Q: Exposed isoleucines sit among lysines and asparagines at this site, so a binder has to cover greasy side chains while satisfying their charged and polar neighbors. The target is the relaxosome protein TraY from Rahnella, and the binder is a 77-residue minibinder.

Target sequence: MKKKEVRLIVELPMFYDKFLSESSERSFRTKAKEASIRLQDHLNNSLNSIVPDIKKPGVMITLTVGIPMDFNKKLSICAIINAREKSKEASLRIQDHLSRFSGIASIGRRIN

Starting binder: QQQQLSRSQRRRRLRRLARLARRLRRRRRRGAGGGEEEDEEEASRLAEEILQELLQLDEEEEAEFDRMIQEWIASTA

The predicted pose of the binder on its target:
Amino acid sequence: MKKKEVRLIVELPMFYDKFLSESSERSFRTKAKEASIRLQDHLNNSLNSIVPDIKKPGVMITLTVGIPMDFNKKLSICAIINAREKSKEASLRIQDHLSRFSGIASIGRRIN
Amino acid sequence: QQQQLSRSQRRRRLRRLARLARRLRRRRRRGAGGGEEEDEEEASRLAEEILQELLQLDEEEEAEFDRMIQEWIASTA
């Protein structure tokens, strides 16, 4: 087995779609892969963080985001901490990352 | 002798993990309300213990754990 990934269906407010698209184009990734890298980076640096559920009105977009099994385990812990479904926790962490960083070169190498 | 856990032993392990998860959430709720550093440190210790146990699970066990946690969160939200 060369790759083991868990796929999550993530809903994001349309507000973030422009930022995600521009970021993914600059990094030469699909939007789904860009969201995945940002989620993995967030999980590595903010495992125990309380991430608030900030409700944004408007249309939601849907992405299928794949992450490695090890990161899925970290996400499960985060979902427990914040009493949320994993897909919702993932969405909020991706939103938090997009609101704080314009890009990401690799896990651990955020771009302000 | 086989090194694999029986079906009932695997389920028992998952129930123990669910108990640890419940304790973790309880500690985080207390810490958030009172600003207790001791609760935050214990929550971090519990999170690492759960992570180490999750690393031992195979794919089917992890899927079952996820279902148990999701059901529990829904019942306590």

How do the two meet?

A: All structures and binding outcomes here are computed predictions, not measurements. The binder's first helix lies against target Ile80, Ile81 and Ala83. Its second reaches target Asn48, Lys73 and Ile77, and its third runs from target Asn72 to Lys86. Each step is compared with the working design, the best one so far.

Q: The first step mutates binder Gln3 to Glu and Leu24 to Ile. What happens?

A: The pair ranks better and becomes the working design. Position 3, in a loop, has no steady target contact either way. In the first helix, Ile24 rests on target Ile81 as leucine does, but it branches closer to the backbone. The pose shifts: binder Ala21 leaves target Ile80, Arg25 hydrogen-bonds to that residue's backbone, and Arg28 trades its earlier contacts for hydrogen bonds with target Asn48 and Asn82. This step cannot separate the two mutations.

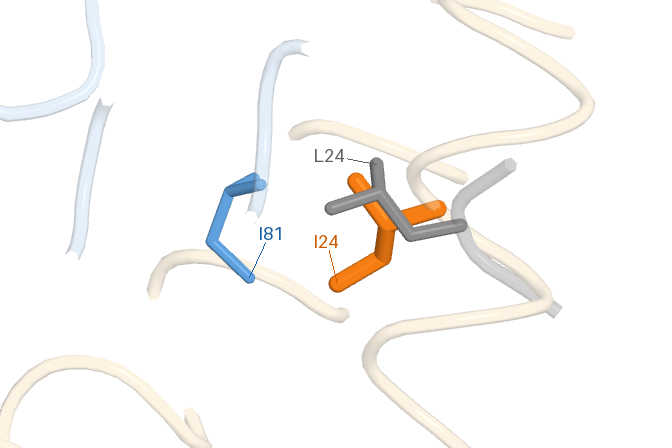
Leu24 to Ile beside target Ile81, with the old binder laid onto the new pose, the old side chain gray, the new one orange and target residues blue. Only one of the repeated predictions is pictured each time, with dashes for its possible hydrogen bonds; the text goes by what most predictions agree on, which may be fewer bonds.

Q: What about Glu48 to Arg, in the binder's second helix?

A: It is predicted to bind more weakly. The glutamate hydrogen-bonds to target Asn48, whereas arginine only grazes it. Binder Ser44 loses its bond to that asparagine too, and Arg25 lets go of target Ile80. A carboxylate can accept a hydrogen bond from an amide, which arginine's side chain cannot, and that may be the difference.

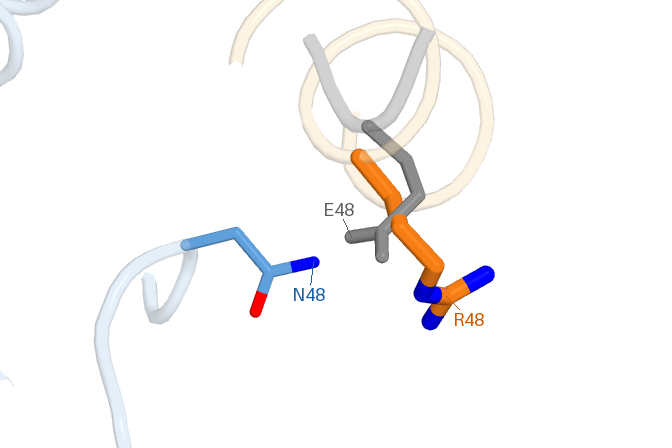
Glu48 to Arg, with target Asn48.

Q: How do binder Ile24 to Thr and Glu40 to Met fare together?

A: They come out far behind in the prediction, with no reliable placement of the binder. In the working design, Ile24 touches target Ile81, and Glu40, in the second helix, lies against target Ile50. Threonine offers less greasy surface and methionine removes a charge; either could be responsible.

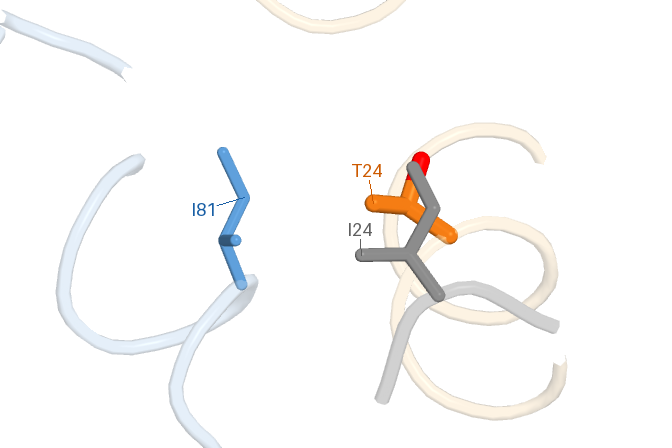
Ile24 to Thr, with target Ile81.

Q: And Glu62 to His, in the binder's third helix?

A: The modelled interaction gets much weaker. Glu62 lies against target Lys73, while the histidine variant has no dependable pose to inspect. Histidine is mostly uncharged, so it probably suits a neighboring lysine less well.

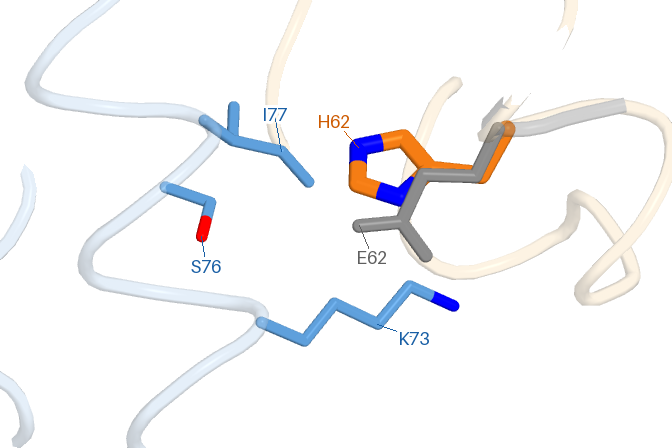
Glu62 to His, laid onto the earlier design's pose, with target Lys73, Ser76 and Ile77.

Q: What does binder Glu48 to Lys do?

A: This ranks worse. Lysine merely brushes target Asn48, so the glutamate's hydrogen bond disappears, along with one from binder Arg28 to the same residue. Both positive replacements remove an acceptor, which suggests that the asparagine prefers one here.

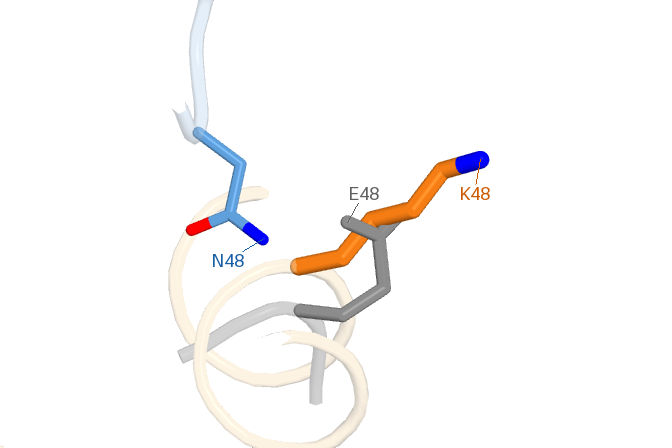
Glu48 to Lys, with target Asn48.

Q: Next is Ile69 to Met, in the binder's third helix.

A: Methionine comes out ahead in the prediction and joins the working design. Both side chains nestle against target Ile80, although binder Arg25 and Phe65 stop packing there after the mutation. A longer, more flexible chain may fit that isoleucine better, but the contacts alone do not explain the gain.

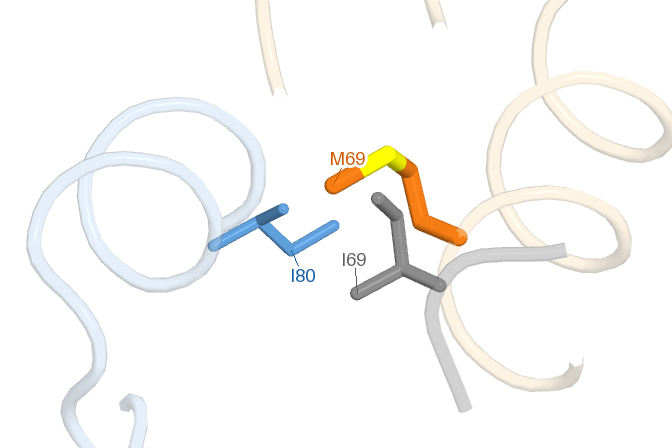
Ile69 to Met, with target Ile80.

Q: What follows from binder Leu57 to Ile with Ile73 to Met?

A: The variant is predicted to bind far more weakly. Position 57, in the loop after the second helix, keeps its backbone hydrogen bond to target Lys73. In the third helix, Met73 reaches target Ala83, where the isoleucine has no steady contact. Yet the pose moves, and the binder loses the Arg28 bond to target Asn82, the Glu40 contact with Ile50 and the Glu62 contact with Lys73. Those losses may outweigh the new packing, whichever mutation causes them.

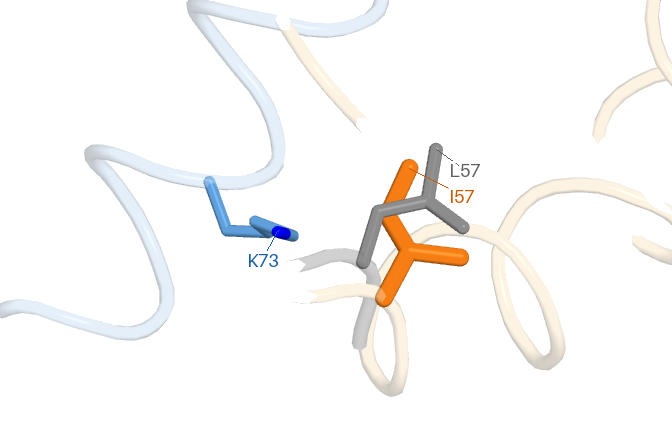
Leu57 to Ile beside target Lys73, with the old binder laid onto the new pose.

Q: How does binder Glu62 to His do now that Met69 is present?

A: It ranks far worse. In this working design, Glu62 forms a salt bridge with target Lys73. Histidine still touches the lysine, also touches target Asn72 and hydrogen-bonds to Ser76, but the charge pair is gone. The binder shifts, losing hydrogen bonds from Arg25 to target Ile80 and from Arg28 to target Asn48. The new contacts seem a poor substitute for the negative charge.

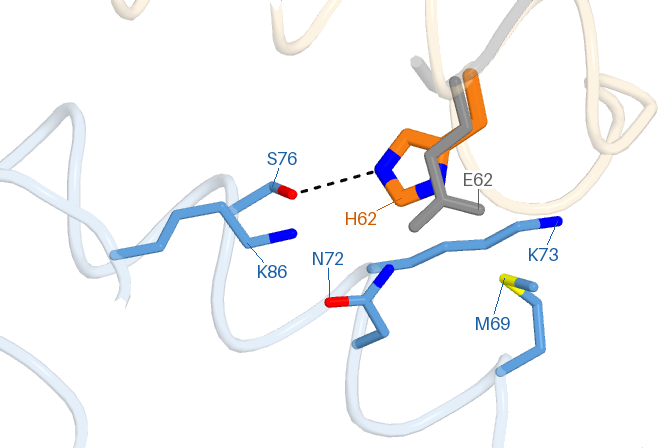
Glu62 to His, with the old binder laid onto the new pose and target Met69, Asn72, Lys73, Ser76 and Lys86.

Q: Suppose the binder takes Gly31 to Ala and Met68 to Arg.

A: The prediction puts it far behind. Neither position, in the first and third helices respectively, holds a steady target contact before or after, so the interface offers no explanation. Losing a flexible glycine at a helix end, or swapping a greasy residue for a charged one, might disturb the binder's own fold.

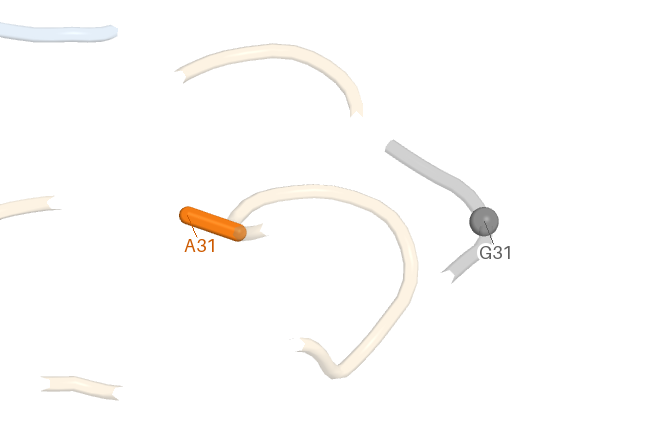
Gly31 to Ala, with the old binder laid onto the new pose and no target residue near enough to draw.

Q: And Ala43 to Val, in the binder's second helix?

A: The modelled interaction becomes much weaker, and the binder's position is uncertain. Ala43 has no lasting contact with the target, but it adjoins Ser44, which bonds to target Asn48. Valine is bulkier and less suited to helices, so it may distort this stretch.

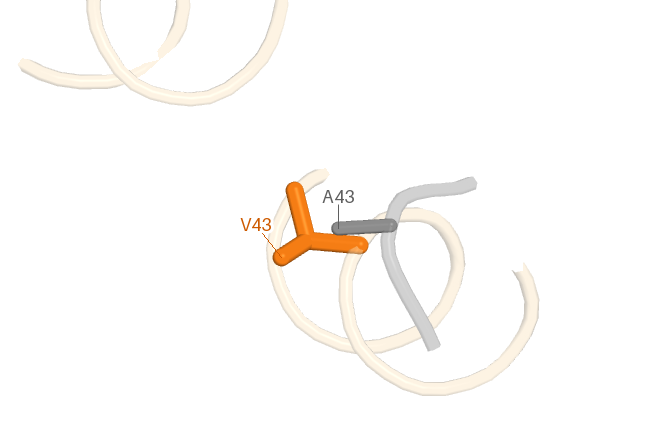
Ala43 to Val, laid onto the earlier design's pose, with no target residue near enough to draw.

Q: What if binder Ser44 to Ala accompanies Glu62 to His?

A: Together they rank far worse. Ser44 hydrogen-bonds to target Asn48, while alanine, lacking the hydroxyl, hardly reaches it. His62 again exchanges the salt bridge with target Lys73 for contacts with Asn72 and Ser76, and the pose changes. Since histidine alone fares so poorly, the cost of the alanine is unknown.

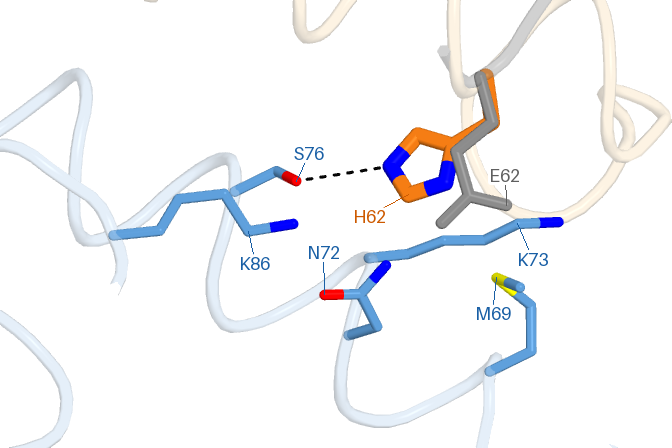
Glu62 to His, with the old binder laid onto the new pose and target Met69, Asn72, Lys73, Ser76 and Lys86.

Q: And Glu62 to His paired with Ala74 to Arg, both in the binder's third helix?

A: Much weaker binding is predicted. Neither residue at position 74 engages the target steadily. His62 bonds to target Ser76 but forms no salt bridge with Lys73, and the displaced binder loses the same Arg25 and Arg28 hydrogen bonds as with histidine alone. The arginine provides no rescue.

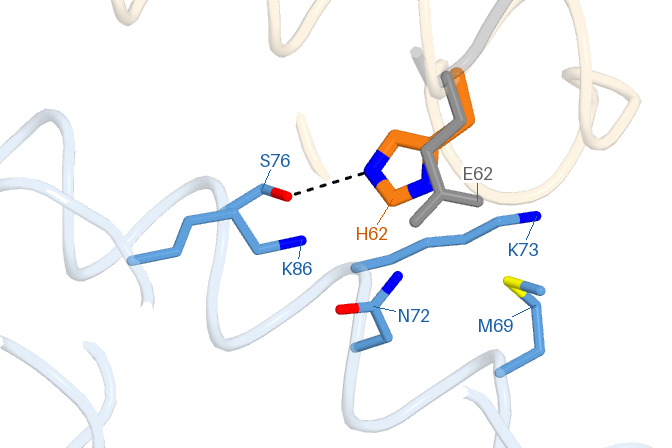
Glu62 to His, with the old binder laid onto the new pose and target Met69, Asn72, Lys73, Ser76 and Lys86.

Q: How about binder Arg22 to Gln with Ile73 to Met?

A: This combination comes out behind in the prediction. Position 22, in the first helix, stays clear of the target, and Met73 only just reaches target Ala83. Binder Leu55 and Phe65 gain packing against target Lys73 and Ile80 respectively, while Glu40 leaves target Ile50. Both variants carrying Met73 lose that contact, but neither tests the methionine alone.

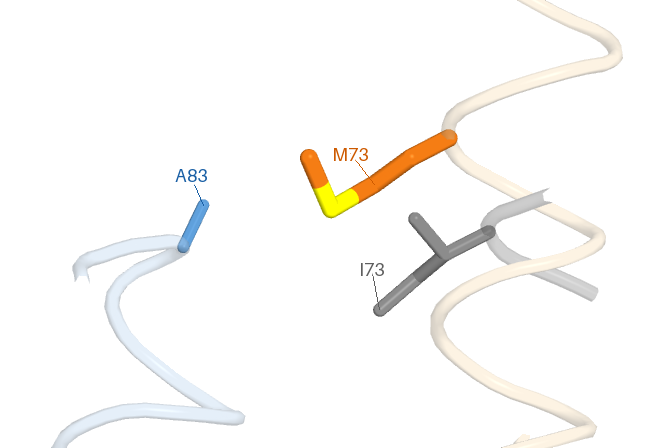
Ile73 to Met, with target Ala83.

Q: What comes of binder Glu40 to Gln?

A: The modelled interaction gets weaker. Glutamine is nearly the same size but uncharged, and it only skims target Ile50, where glutamate lies snugly. Binder Ser44 also loses a hydrogen bond to target Asn48. Isoleucine has no use for a charge, so the glutamate may help indirectly by positioning this end of the second helix.

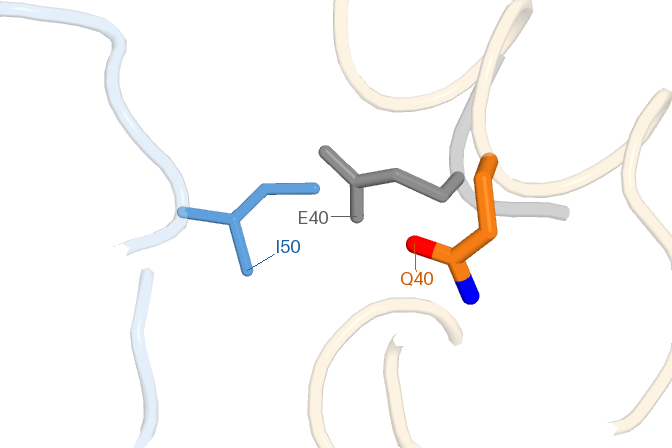
Glu40 to Gln, with target Ile50.

Q: Now binder Ile24 to Leu, which restores the starting residue.

A: It ranks far worse, and no trustworthy pose emerges. Ile24 sits against target Ile81, and leucine is similarly greasy and of the same size, so shape probably matters. This isolates a preference for isoleucine in the working design and suggests that it contributes to the first step's gain.

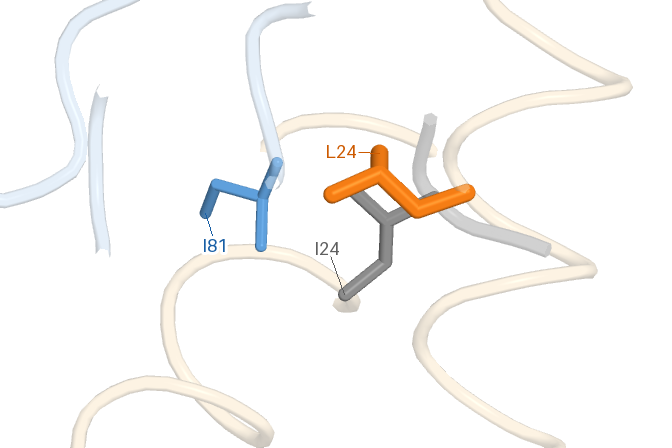
Ile24 to Leu, laid onto the earlier design's pose, with target Ile81.

Q: What does Leu55 to Lys do, in the binder's second helix?

A: The mutant is predicted to bind far more weakly and cannot be placed with confidence. Leu55 leans on target Lys74 and makes a backbone hydrogen bond to Lys73. A lysine would replace that greasy contact with a positive charge beside two others, so repulsion is a likely cause.

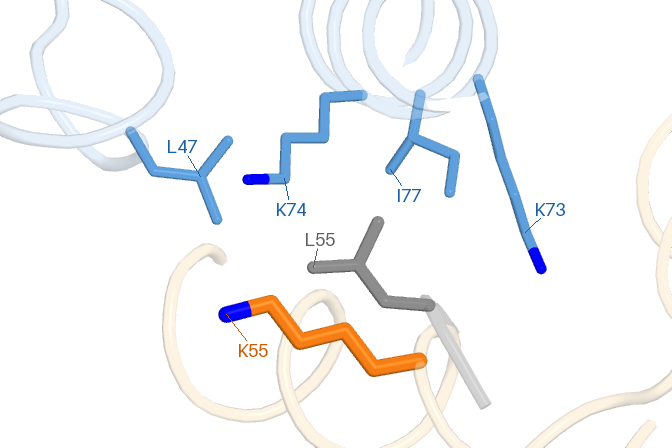
Leu55 to Lys, laid onto the earlier design's pose, with target Leu47, Lys73, Lys74 and Ile77.

Q: And Arg29 to Lys, in the binder's first helix?

A: Lysine is predicted to bind more tightly and enters the working design. Both residues are positive and both rest on target Ala83. The slimmer tip may sit more easily there, though the unchanged contact does not account for the improvement.

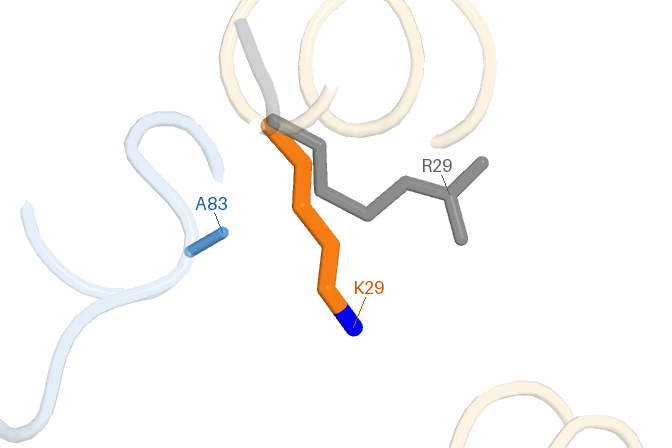
Arg29 to Lys, with target Ala83.

Q: Which design is best overall?

A: The one carrying Gln3 to Glu, Leu24 to Ile, Arg29 to Lys and Ile69 to Met. It ranks far better than the start, and its interface is predicted with confidence.

Final binder: QQEQLSRSQRRRRLRRLARLARRIRRRRKRGAGGGEEEDEEEASRLAEEILQELLQLDEEEEAEFDRMMQEWIASTA

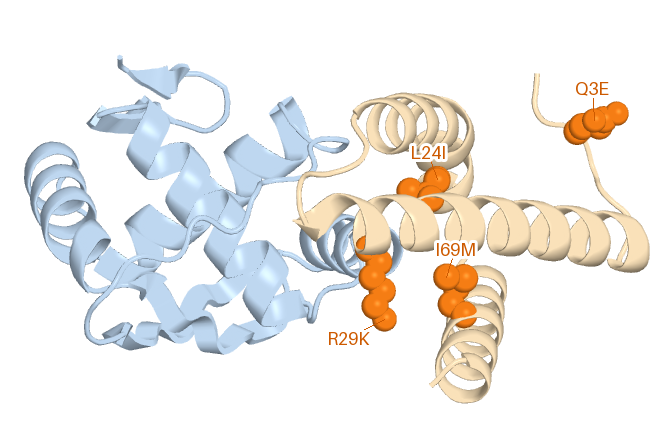
The whole final complex, with the target pale blue, the binder pale orange and side chains that differ from the start as orange spheres.

Q: What does this target want from a binder?

A: The predictions favor carefully shaped greasy side chains over its isoleucines: binder Ile24 on target Ile81, Met69 on Ile80, and Leu55 on Ile77 and Lys74. Binder Leu51 and Leu54 extend that cover, though neither is varied here.

Around it, they favor matched polar groups. Target Asn48 takes hydrogen bonds from binder Arg28, Ser44 and Glu48, while Arg28 also bonds to target Asn82 and Arg25 to the backbone of Ile80. Target Lys73 pairs with the negative charge of binder Glu62 and bonds to the backbone at positions 55 and 57. Binder Glu40 suits target Ile50, and Lys29 suits Ala83.

They disfavor positive charge at binder positions 48 and 55, histidine at 62, glutamine at 40 and leucine at 24. Valine at 43 also fares poorly, so even a position with no steady target contact needs care.